# Substitutions in a minibinder against a STAS/SEC14 domain-containing protein

The target is a STAS/SEC14 domain-containing protein from Verrucomicrobiota.

Target sequence: MPVQIQYQPHDIYVLRFSGILKRSEFAAEQSALARQIDTGSKPRLLVILENFEGWERGADWNDLDFLISHGGKIHKIAIIAEPRWETLALAFAGAGVRRAPVNFFPPNELEQARSWLAE

Starting binder sequence: MIYYNKIEDANELLTYSDFAKEVLKEAKGKKVEFILEFADGIKMRIIVFKSDDDDEDYLYAAEIIQ

Here is the predicted structure of the unmutated complex.
Amino acid sequence: MPVQIQYQPHDIYVLRFSGILKRSEFAAEQSALARQIDTGSKPRLLVILENFEGWERGADWNDLDFLISHGGKIHKIAIIAEPRWETLALAFAGAGVRRAPVNFFPPNELEQARSWLAE
Amino acid sequence: MIYYNKIEDANELLTYSDFAKEVLKEAKGKKVEFILEFADGIKMRIIVFKSDDDDEDYLYAAEIIQ
Repeated sequence: MPVQIQYQPHDIYVLRFSGILKRSEFAAEQSALARQIDTGSKPRLLVILENFEGWERGADWNDLDFLISHGGKIHKIAIIAEPRWETLALAFAGAGVRRAPVNFFPPNELEQARSWLAE
Repeated sequence: MIYYNKIEDANELLTYSDFAKEVLKEAKGKKVEFILEFADGIKMRIIVFKSDDDDEDYLYAAEIIQ
């Protein structure tokens, strides 16, 4: 399934990526989030990496427009993925550097991730 | 550009994050860039900007470069 955004209670937005994450899919997600942020939302992101195989290589991942305009509006990020991806996913999302909390959950802890995002 | 290597797990990533925040506190410009190398050979370029709205809020972007 390609990228899907869904509004849910507490401004929770679910982002699903599977296989290799393509730059075009990531960029489409950022555009959708930008529209929500422009309405005044401070989104809480549930990022689900299903059967994740890493990032597309050779792509230009640098998207400063979203960073500068909208990156500071994200309230919290929960990442669900197989444990082998924990370190890379946390690093990519900026855990420990962003002001917004970023947490990692294994695939069987979806309910825990949703509860944490609602806090 | 600051190079940080041999990140093997999430605990070592926390060490990097503490280091990065100290670098950002002392930075004179608005932008700091890091190259992270992970144990599996993957490299990530991290770009951090100081926010215009809040001196203690950082804008963050990452790029897979290898």

Every structure and effect described here is a computed prediction, not a measurement.

## K21H+A62Q

The binder is modified through K21H+A62Q, and its predicted affinity falls. In helix 1, His21 gains a hydrogen bond to the backbone of target Gly96. In strand 4, Gln62 lies against target Phe92, as alanine did. A polar amide may suit that aromatic surface poorly. The starting design remains the parent sequence, the best so far, on which each mutant is built.

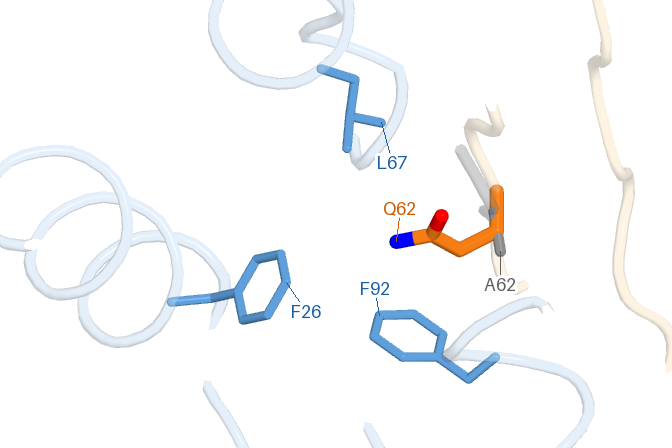
A62Q near target Phe26, Leu67 and Phe92, with the old side chain gray, the new one orange and target residues blue. These views use one predicted model apiece and draw its polar contacts as dashes; some don't hold up in repeat predictions, and the text doesn't count them.

## A20G+K21L+L36K+D40N

In predicted binding, the A20G+K21L+L36K+D40N mutant is severely impaired. The original residues only graze target Val97, Gly96, Ala91 and Leu88, respectively, and the mutant cannot be placed reliably, so contacts offer no explanation. Glycine may loosen helix 1, and lysine in strand 2 may bury a charge.

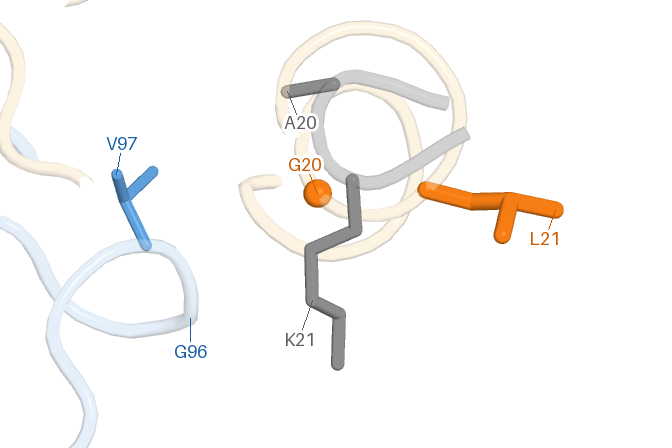
K21L and A20G beside target Gly96 and Val97.

## I7L+S17K+L59D+E63S

For I7L+S17K+L59D+E63S, the prediction is greatly reduced binding. Binder Lys17 reaches target Val97 but gives up serine's hydrogen bond to the target Ala95 backbone. In strand 4, Asp59 loses leucine's packing against target Ile68, while Ser63 removes a like charge near target Asp60 and hydrogen-bonds to target Asn62. Binder Leu7 makes no lasting contact. The losses at 17 and 59 plausibly outweigh the gains.

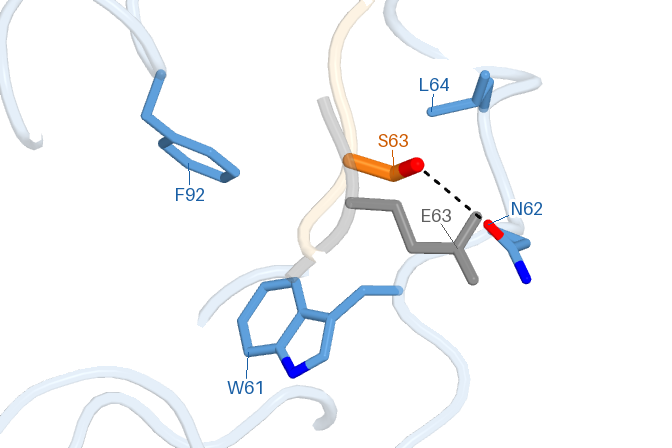
E63S with target Trp61, Asn62, Leu64 and Phe92.

## A10P+L24V+D57F+A61P

Relative to the parent sequence, A10P+L24V+D57F+A61P makes a far better predicted binder, and this mutant becomes the new parent sequence. The pose shifts. In strand 4, Ala61 only brushed target Leu67, whereas Pro61 rests against target Trp61 and Phe92 and forms a main-chain hydrogen bond with that tryptophan. Proline rings often pack well on aromatic faces, which may help here.

Binder Phe57 trades a salt bridge to target Arg99 for packing against target Val97. In helix 1, Pro10 stays on target Glu86 but loses a hydrogen bond to target Thr87, and Val24 has no stable contact. No single substitution can take the credit.

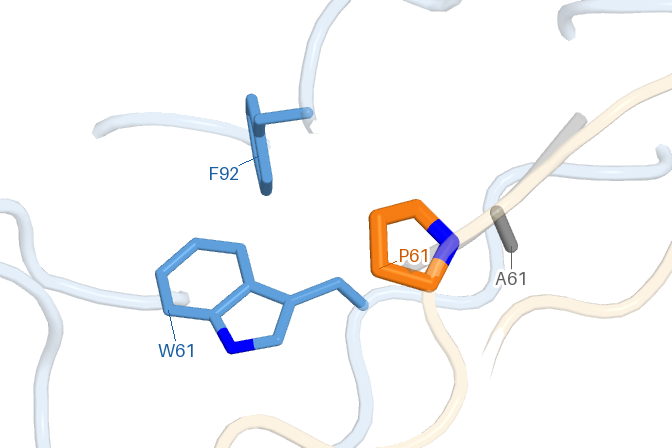
A61P with target Trp61 and Phe92, the old binder laid onto the new pose.

## I7L+P10E+Y58F+E63S

Carrying I7L+P10E+Y58F+E63S, the binder is heavily impaired in modelled binding. Binder Glu10 leaves target Glu86, perhaps through charge repulsion. The pose shifts, and position 58 in strand 4 moves from target Leu67 and Ile68 to Val97, while binder Pro61 loses its main-chain bond. Binder positions 7 and 63 have little contact before or after.

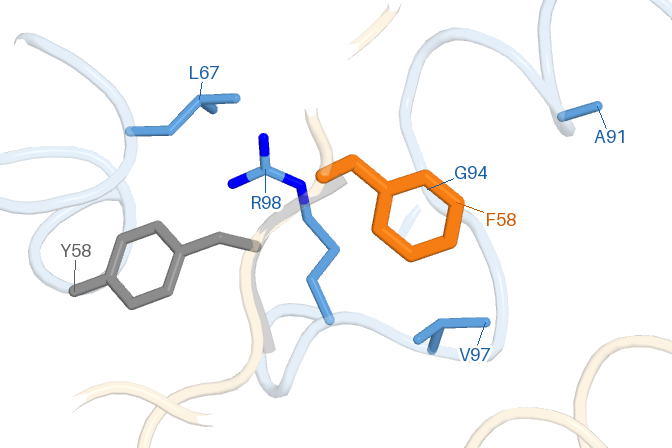
Y58F with target Leu67, Gly94 and Val97, the old binder laid onto the new pose.

## P10E+S17E+P61A+I64L

In this model, P10E+S17E+P61A+I64L appears to leave the binder much worse at binding. Binder Ala61 merely skims target Trp61, and binder Leu64 keeps target Trp55 but loses Trp61 and Phe92. Binder Glu10 again disengages, and Glu17 forfeits the serine hydrogen bond. Poorer coverage of the target's aromatic rings is a likely contributor.

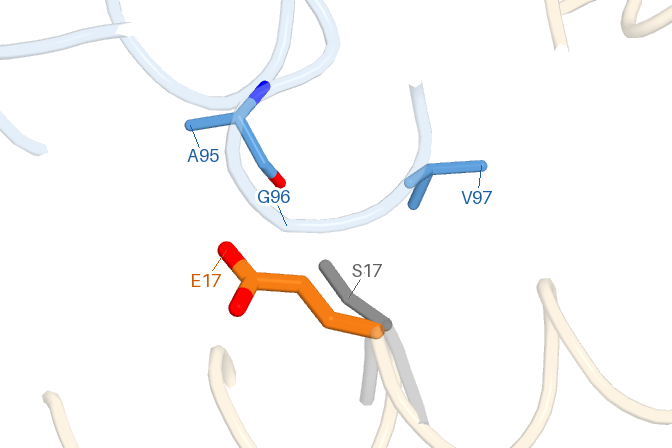
S17E beside target Ala95, Gly96 and Val97.

## S17A+I46V+A62V+Q66N

With the binder modified through S17A+I46V+A62V+Q66N, predicted affinity holds about steady. Binder Ala17 stays against target Gly96 without serine's hydrogen bond, while binder Val62 and Pro61 gain main-chain bonds to target Trp61 and Asn62, respectively. However, binder Asn66 and Met44 lose hold of target Trp55, and Val46 in strand 3 loses a faint contact with target Ala91. Gains and losses may cancel, and the parent sequence stays.

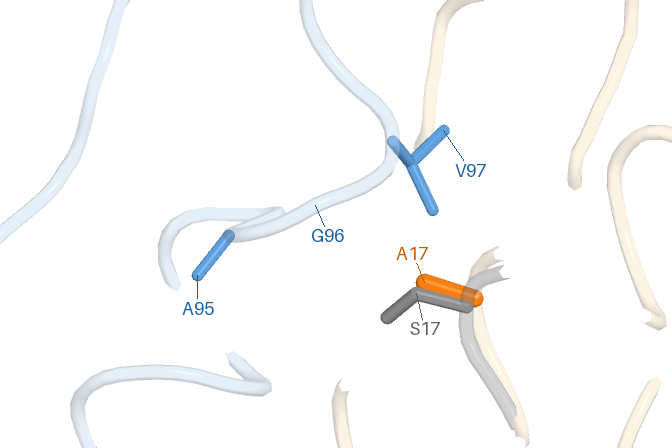
S17A beside target Ala95, Gly96 and Val97.

## P10T+F38V+Y60L+P61F

Binding-wise, the P10T+F38V+Y60L+P61F mutant is predicted to be badly impaired. No trustworthy pose emerges, so only the old contacts can guide us. Valine may be too short to replace Phe38 of strand 2 across target Thr87, Leu88 and Ala91, and phenylalanine may not fit where binder Pro61 sat. The binder residues facing target Glu86 and Asn62 change too.

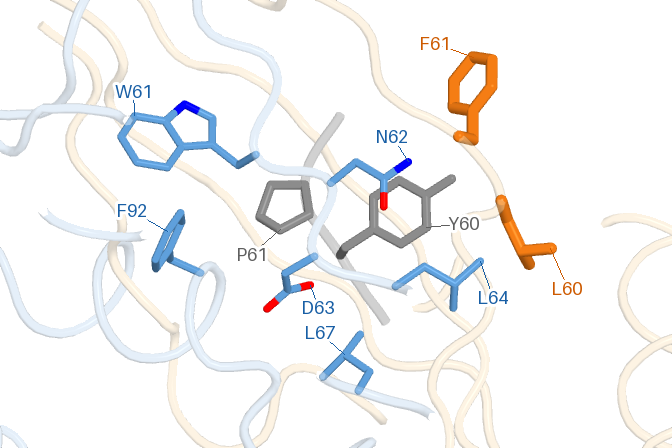
P61F and Y60L near target Trp61, Asn62 and Phe92, the mutant laid onto the earlier pose.

## S17M+F49S

Next comes S17M+F49S, predicted to reduce binding sharply. Binder Met17 touches target Gly96 and Val97 but lacks serine's bond to target Ala95. In strand 3, Ser49 gives up phenylalanine's contact with target Leu64, and binder Tyr58 comes off target Leu67 and Ile68. Uncovering this hydrophobic target helix may be costly, as may the added bulk at binder position 17.

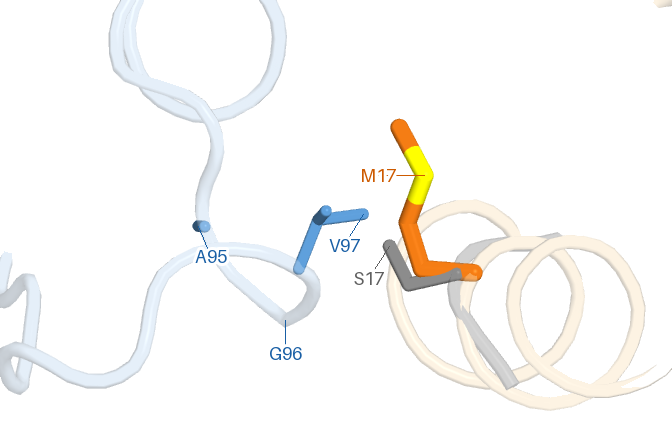
S17M with target Ala95, Gly96 and Val97.

## L36P+Y60H

Compared with the parent sequence, L36P+Y60H gives a poorer predicted binder. Binder His60 keeps tyrosine's contact with target Asn62, adds a hydrogen bond to it and reaches target Leu67. Binder Pro36 loses only a slight touch on target Ala91, so these contacts do not explain the decline. Proline lacks a backbone NH and may disrupt strand 2.

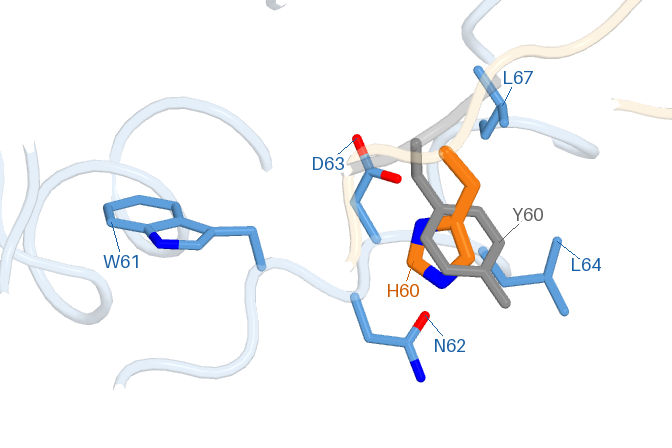
Y60H among target Trp61, Asn62, Leu64 and Leu67.

## L13Y+I64V

Carrying L13Y+I64V, the binder is expected to bind far more weakly than the parent sequence. Its placement becomes uncertain. Previously, Leu13 in helix 1 sat against target Leu90 and Ala91, and binder Ile64 met target Trp55, Trp61 and Phe92. Tyrosine may crowd the first site, while valine may underfill the second.

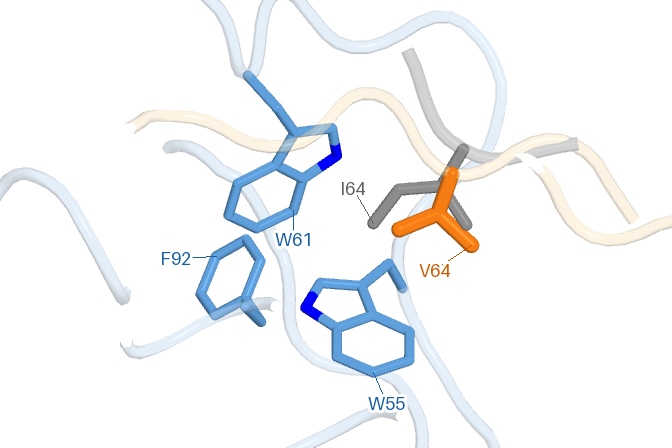
I64V with target Trp55, Trp61 and Phe92.

## P10H+K31M+D40M+F57W

As modelled, P10H+K31M+D40M+F57W leaves the binder far worse at binding. Binder His10 loses proline's packing against target Glu86, and binder Trp57 only grazes target Val97, where phenylalanine packed. Neither new methionine, both in binder loops, holds a contact. Binder Pro61 also parts from target Trp61, suggesting that the larger rings may unsettle the wider fit.

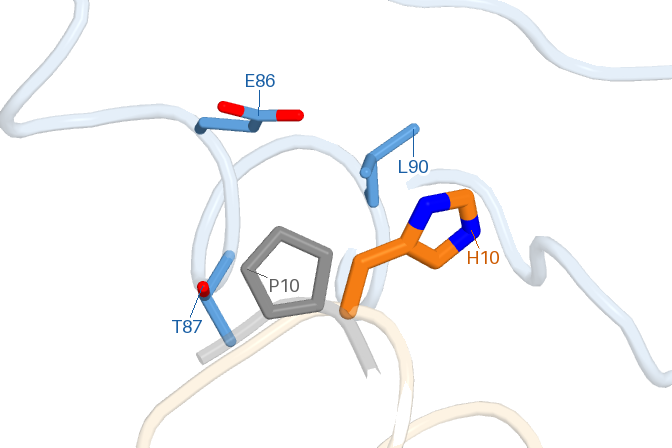
P10H near target Glu86, Thr87 and Leu90.

## S17A+A62V

The binder is modified through S17A+A62V, and its predicted affinity rises, making this the new parent sequence. Binder Ala17 keeps its contact with target Gly96, so serine's hydrogen bond appears dispensable. Binder Val62, like alanine, only skims the target loop around Trp61, while the main-chain bond of binder Pro61 moves from target Trp61 to Asn62.

These contacts explain little. Alanine favors helices and valine favors strands, so each may steady its own part of the binder. The same pair brought no gain alongside I46V+Q66N, implying a cost from one or both of those substitutions.

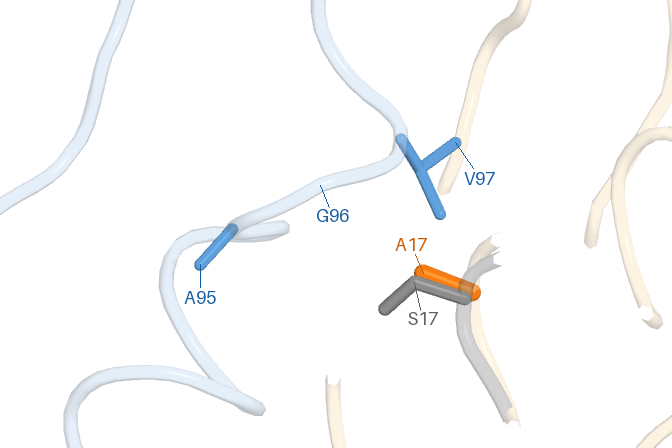
S17A with target Ala95, Gly96 and Val97.

## E37D+D55G

In computed binding, the E37D+D55G mutant is essentially unchanged and is not kept. Neither binder position, in strands 2 and 4 respectively, holds a contact with the target before or after, which probably explains the tolerance.

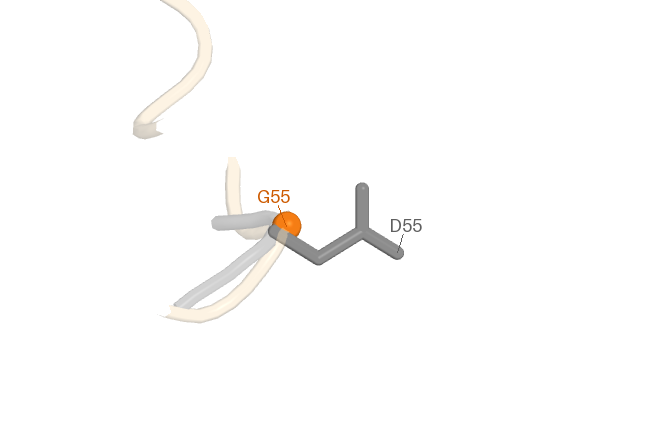
D55G, with no target residue close enough to be drawn.

## L14Y+S51N+Y60A+Q66N

For L14Y+S51N+Y60A+Q66N, the prediction is reduced binding. Tyr14 in helix 1 gains packing against target Ala95 and Gly96, and binder position 51 stays out of contact. Binder Ala60 keeps target Leu64 but loses Asn62, while binder Asn66 loses glutamine's hydrogen bonds to target Trp55 and Arg57. The shortened side chains may cost more than the tyrosine adds.

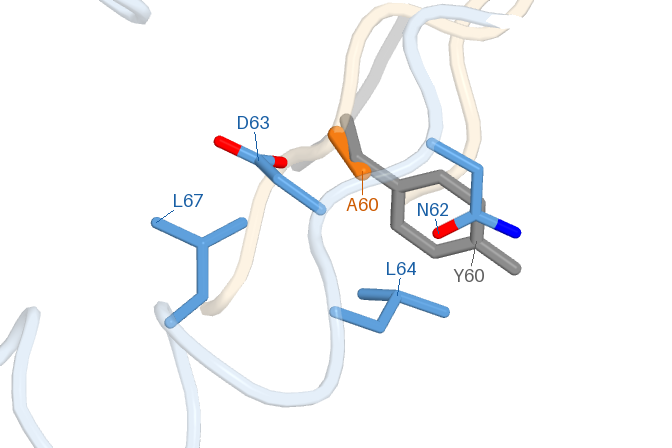
Y60A near target Asn62, Asp63, Leu64 and Leu67.

## F49E+E56G+F57D+V62A

Relative to the parent sequence, F49E+E56G+F57D+V62A makes a much poorer predicted binder. Binder Glu49 leaves target Leu64, and binder Tyr58 again loses target Leu67 and Ile68, echoing the mutant containing F49S. Binder Gly56 drops a salt bridge to target Arg99, binder position 57 remains marginal, and binder Ala62 settles against target Phe92. A charge facing the hydrophobic target helix is one likely liability.

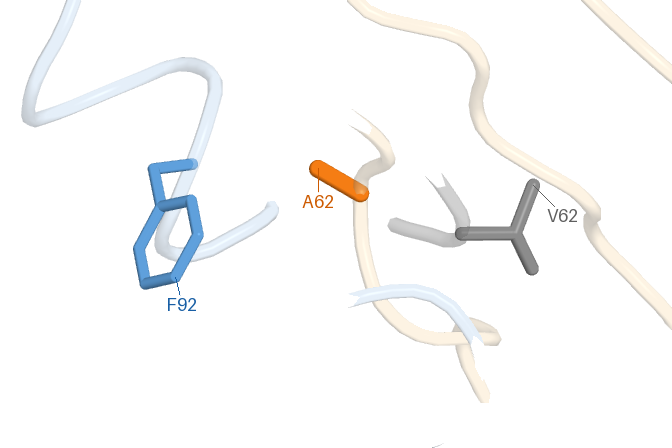
V62A beside target Phe92, the old binder laid onto the new pose.

## I65Y+Q66N

Carrying I65Y+Q66N, the binder is about unchanged in predicted binding, so the parent sequence stands. At the binder's C-terminus, Tyr65 newly brushes target Arg57, and Asn66 hydrogen-bonds to that arginine while losing target Trp55. Glutamine's contacts thus seem replaceable, at least beside this tyrosine.

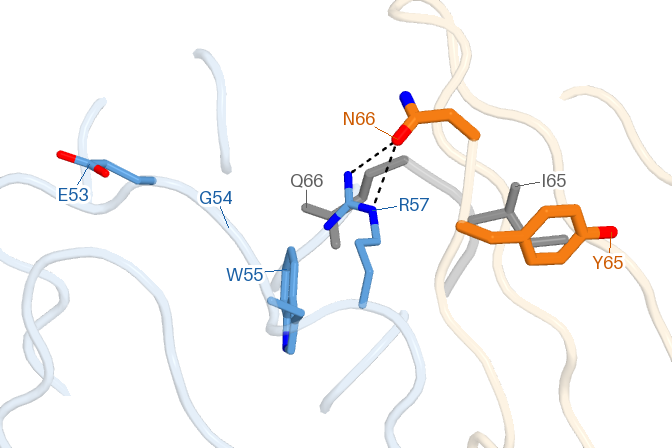
Q66N and I65Y with target Glu53, Gly54, Trp55 and Arg57.

## The final design

The best design carries A10P+S17A+L24V+D57F+A61P+A62V. Its interface is confidently modelled, and it is predicted to bind far better than the start.

Final sequence: MIYYNKIEDPNELLTYADFAKEVVKEAKGKKVEFILEFADGIKMRIIVFKSDDDDEFYLYPVEIIQ

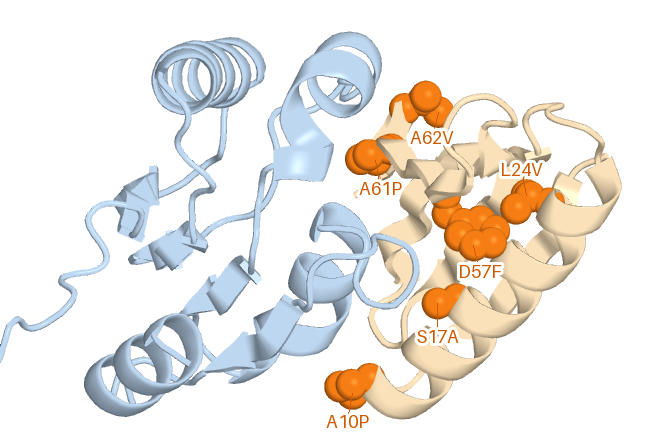
The whole final complex, target pale blue and binder pale orange, with side chains that differ from the start as orange spheres.

## What this target wants from a binder

Every mutant combines substitutions, so preferences at single positions are inferences. The predictions favor close nonpolar packing on target Trp55, Trp61 and Phe92, supplied by binder Met44, Pro61 and Ile64, together with a main-chain bond from Pro61 to the target loop. Binder Pro10, Leu13, Phe38 and Ile42 cover the target helix from Glu86 to Ala91, while aromatic binder residues Phe49, Tyr58 and Tyr60 cover target Leu64, Leu67 and Ile68.

They also favor a small residue at binder position 17, facing target Gly96, with alanine there and valine at 62 the best pairing tried. Binder Lys21, Glu56 and Gln66 add polar links to the target's loops.

In the binder, the predictions argue against long side chains at 17, polar or charged ones at 49, lysine or proline at 36, and replacing either proline at 10 or 61. Even leucine and valine at 64 appear only in mutants predicted to bind far worse, suggesting that shape matters here as well as hydrophobicity.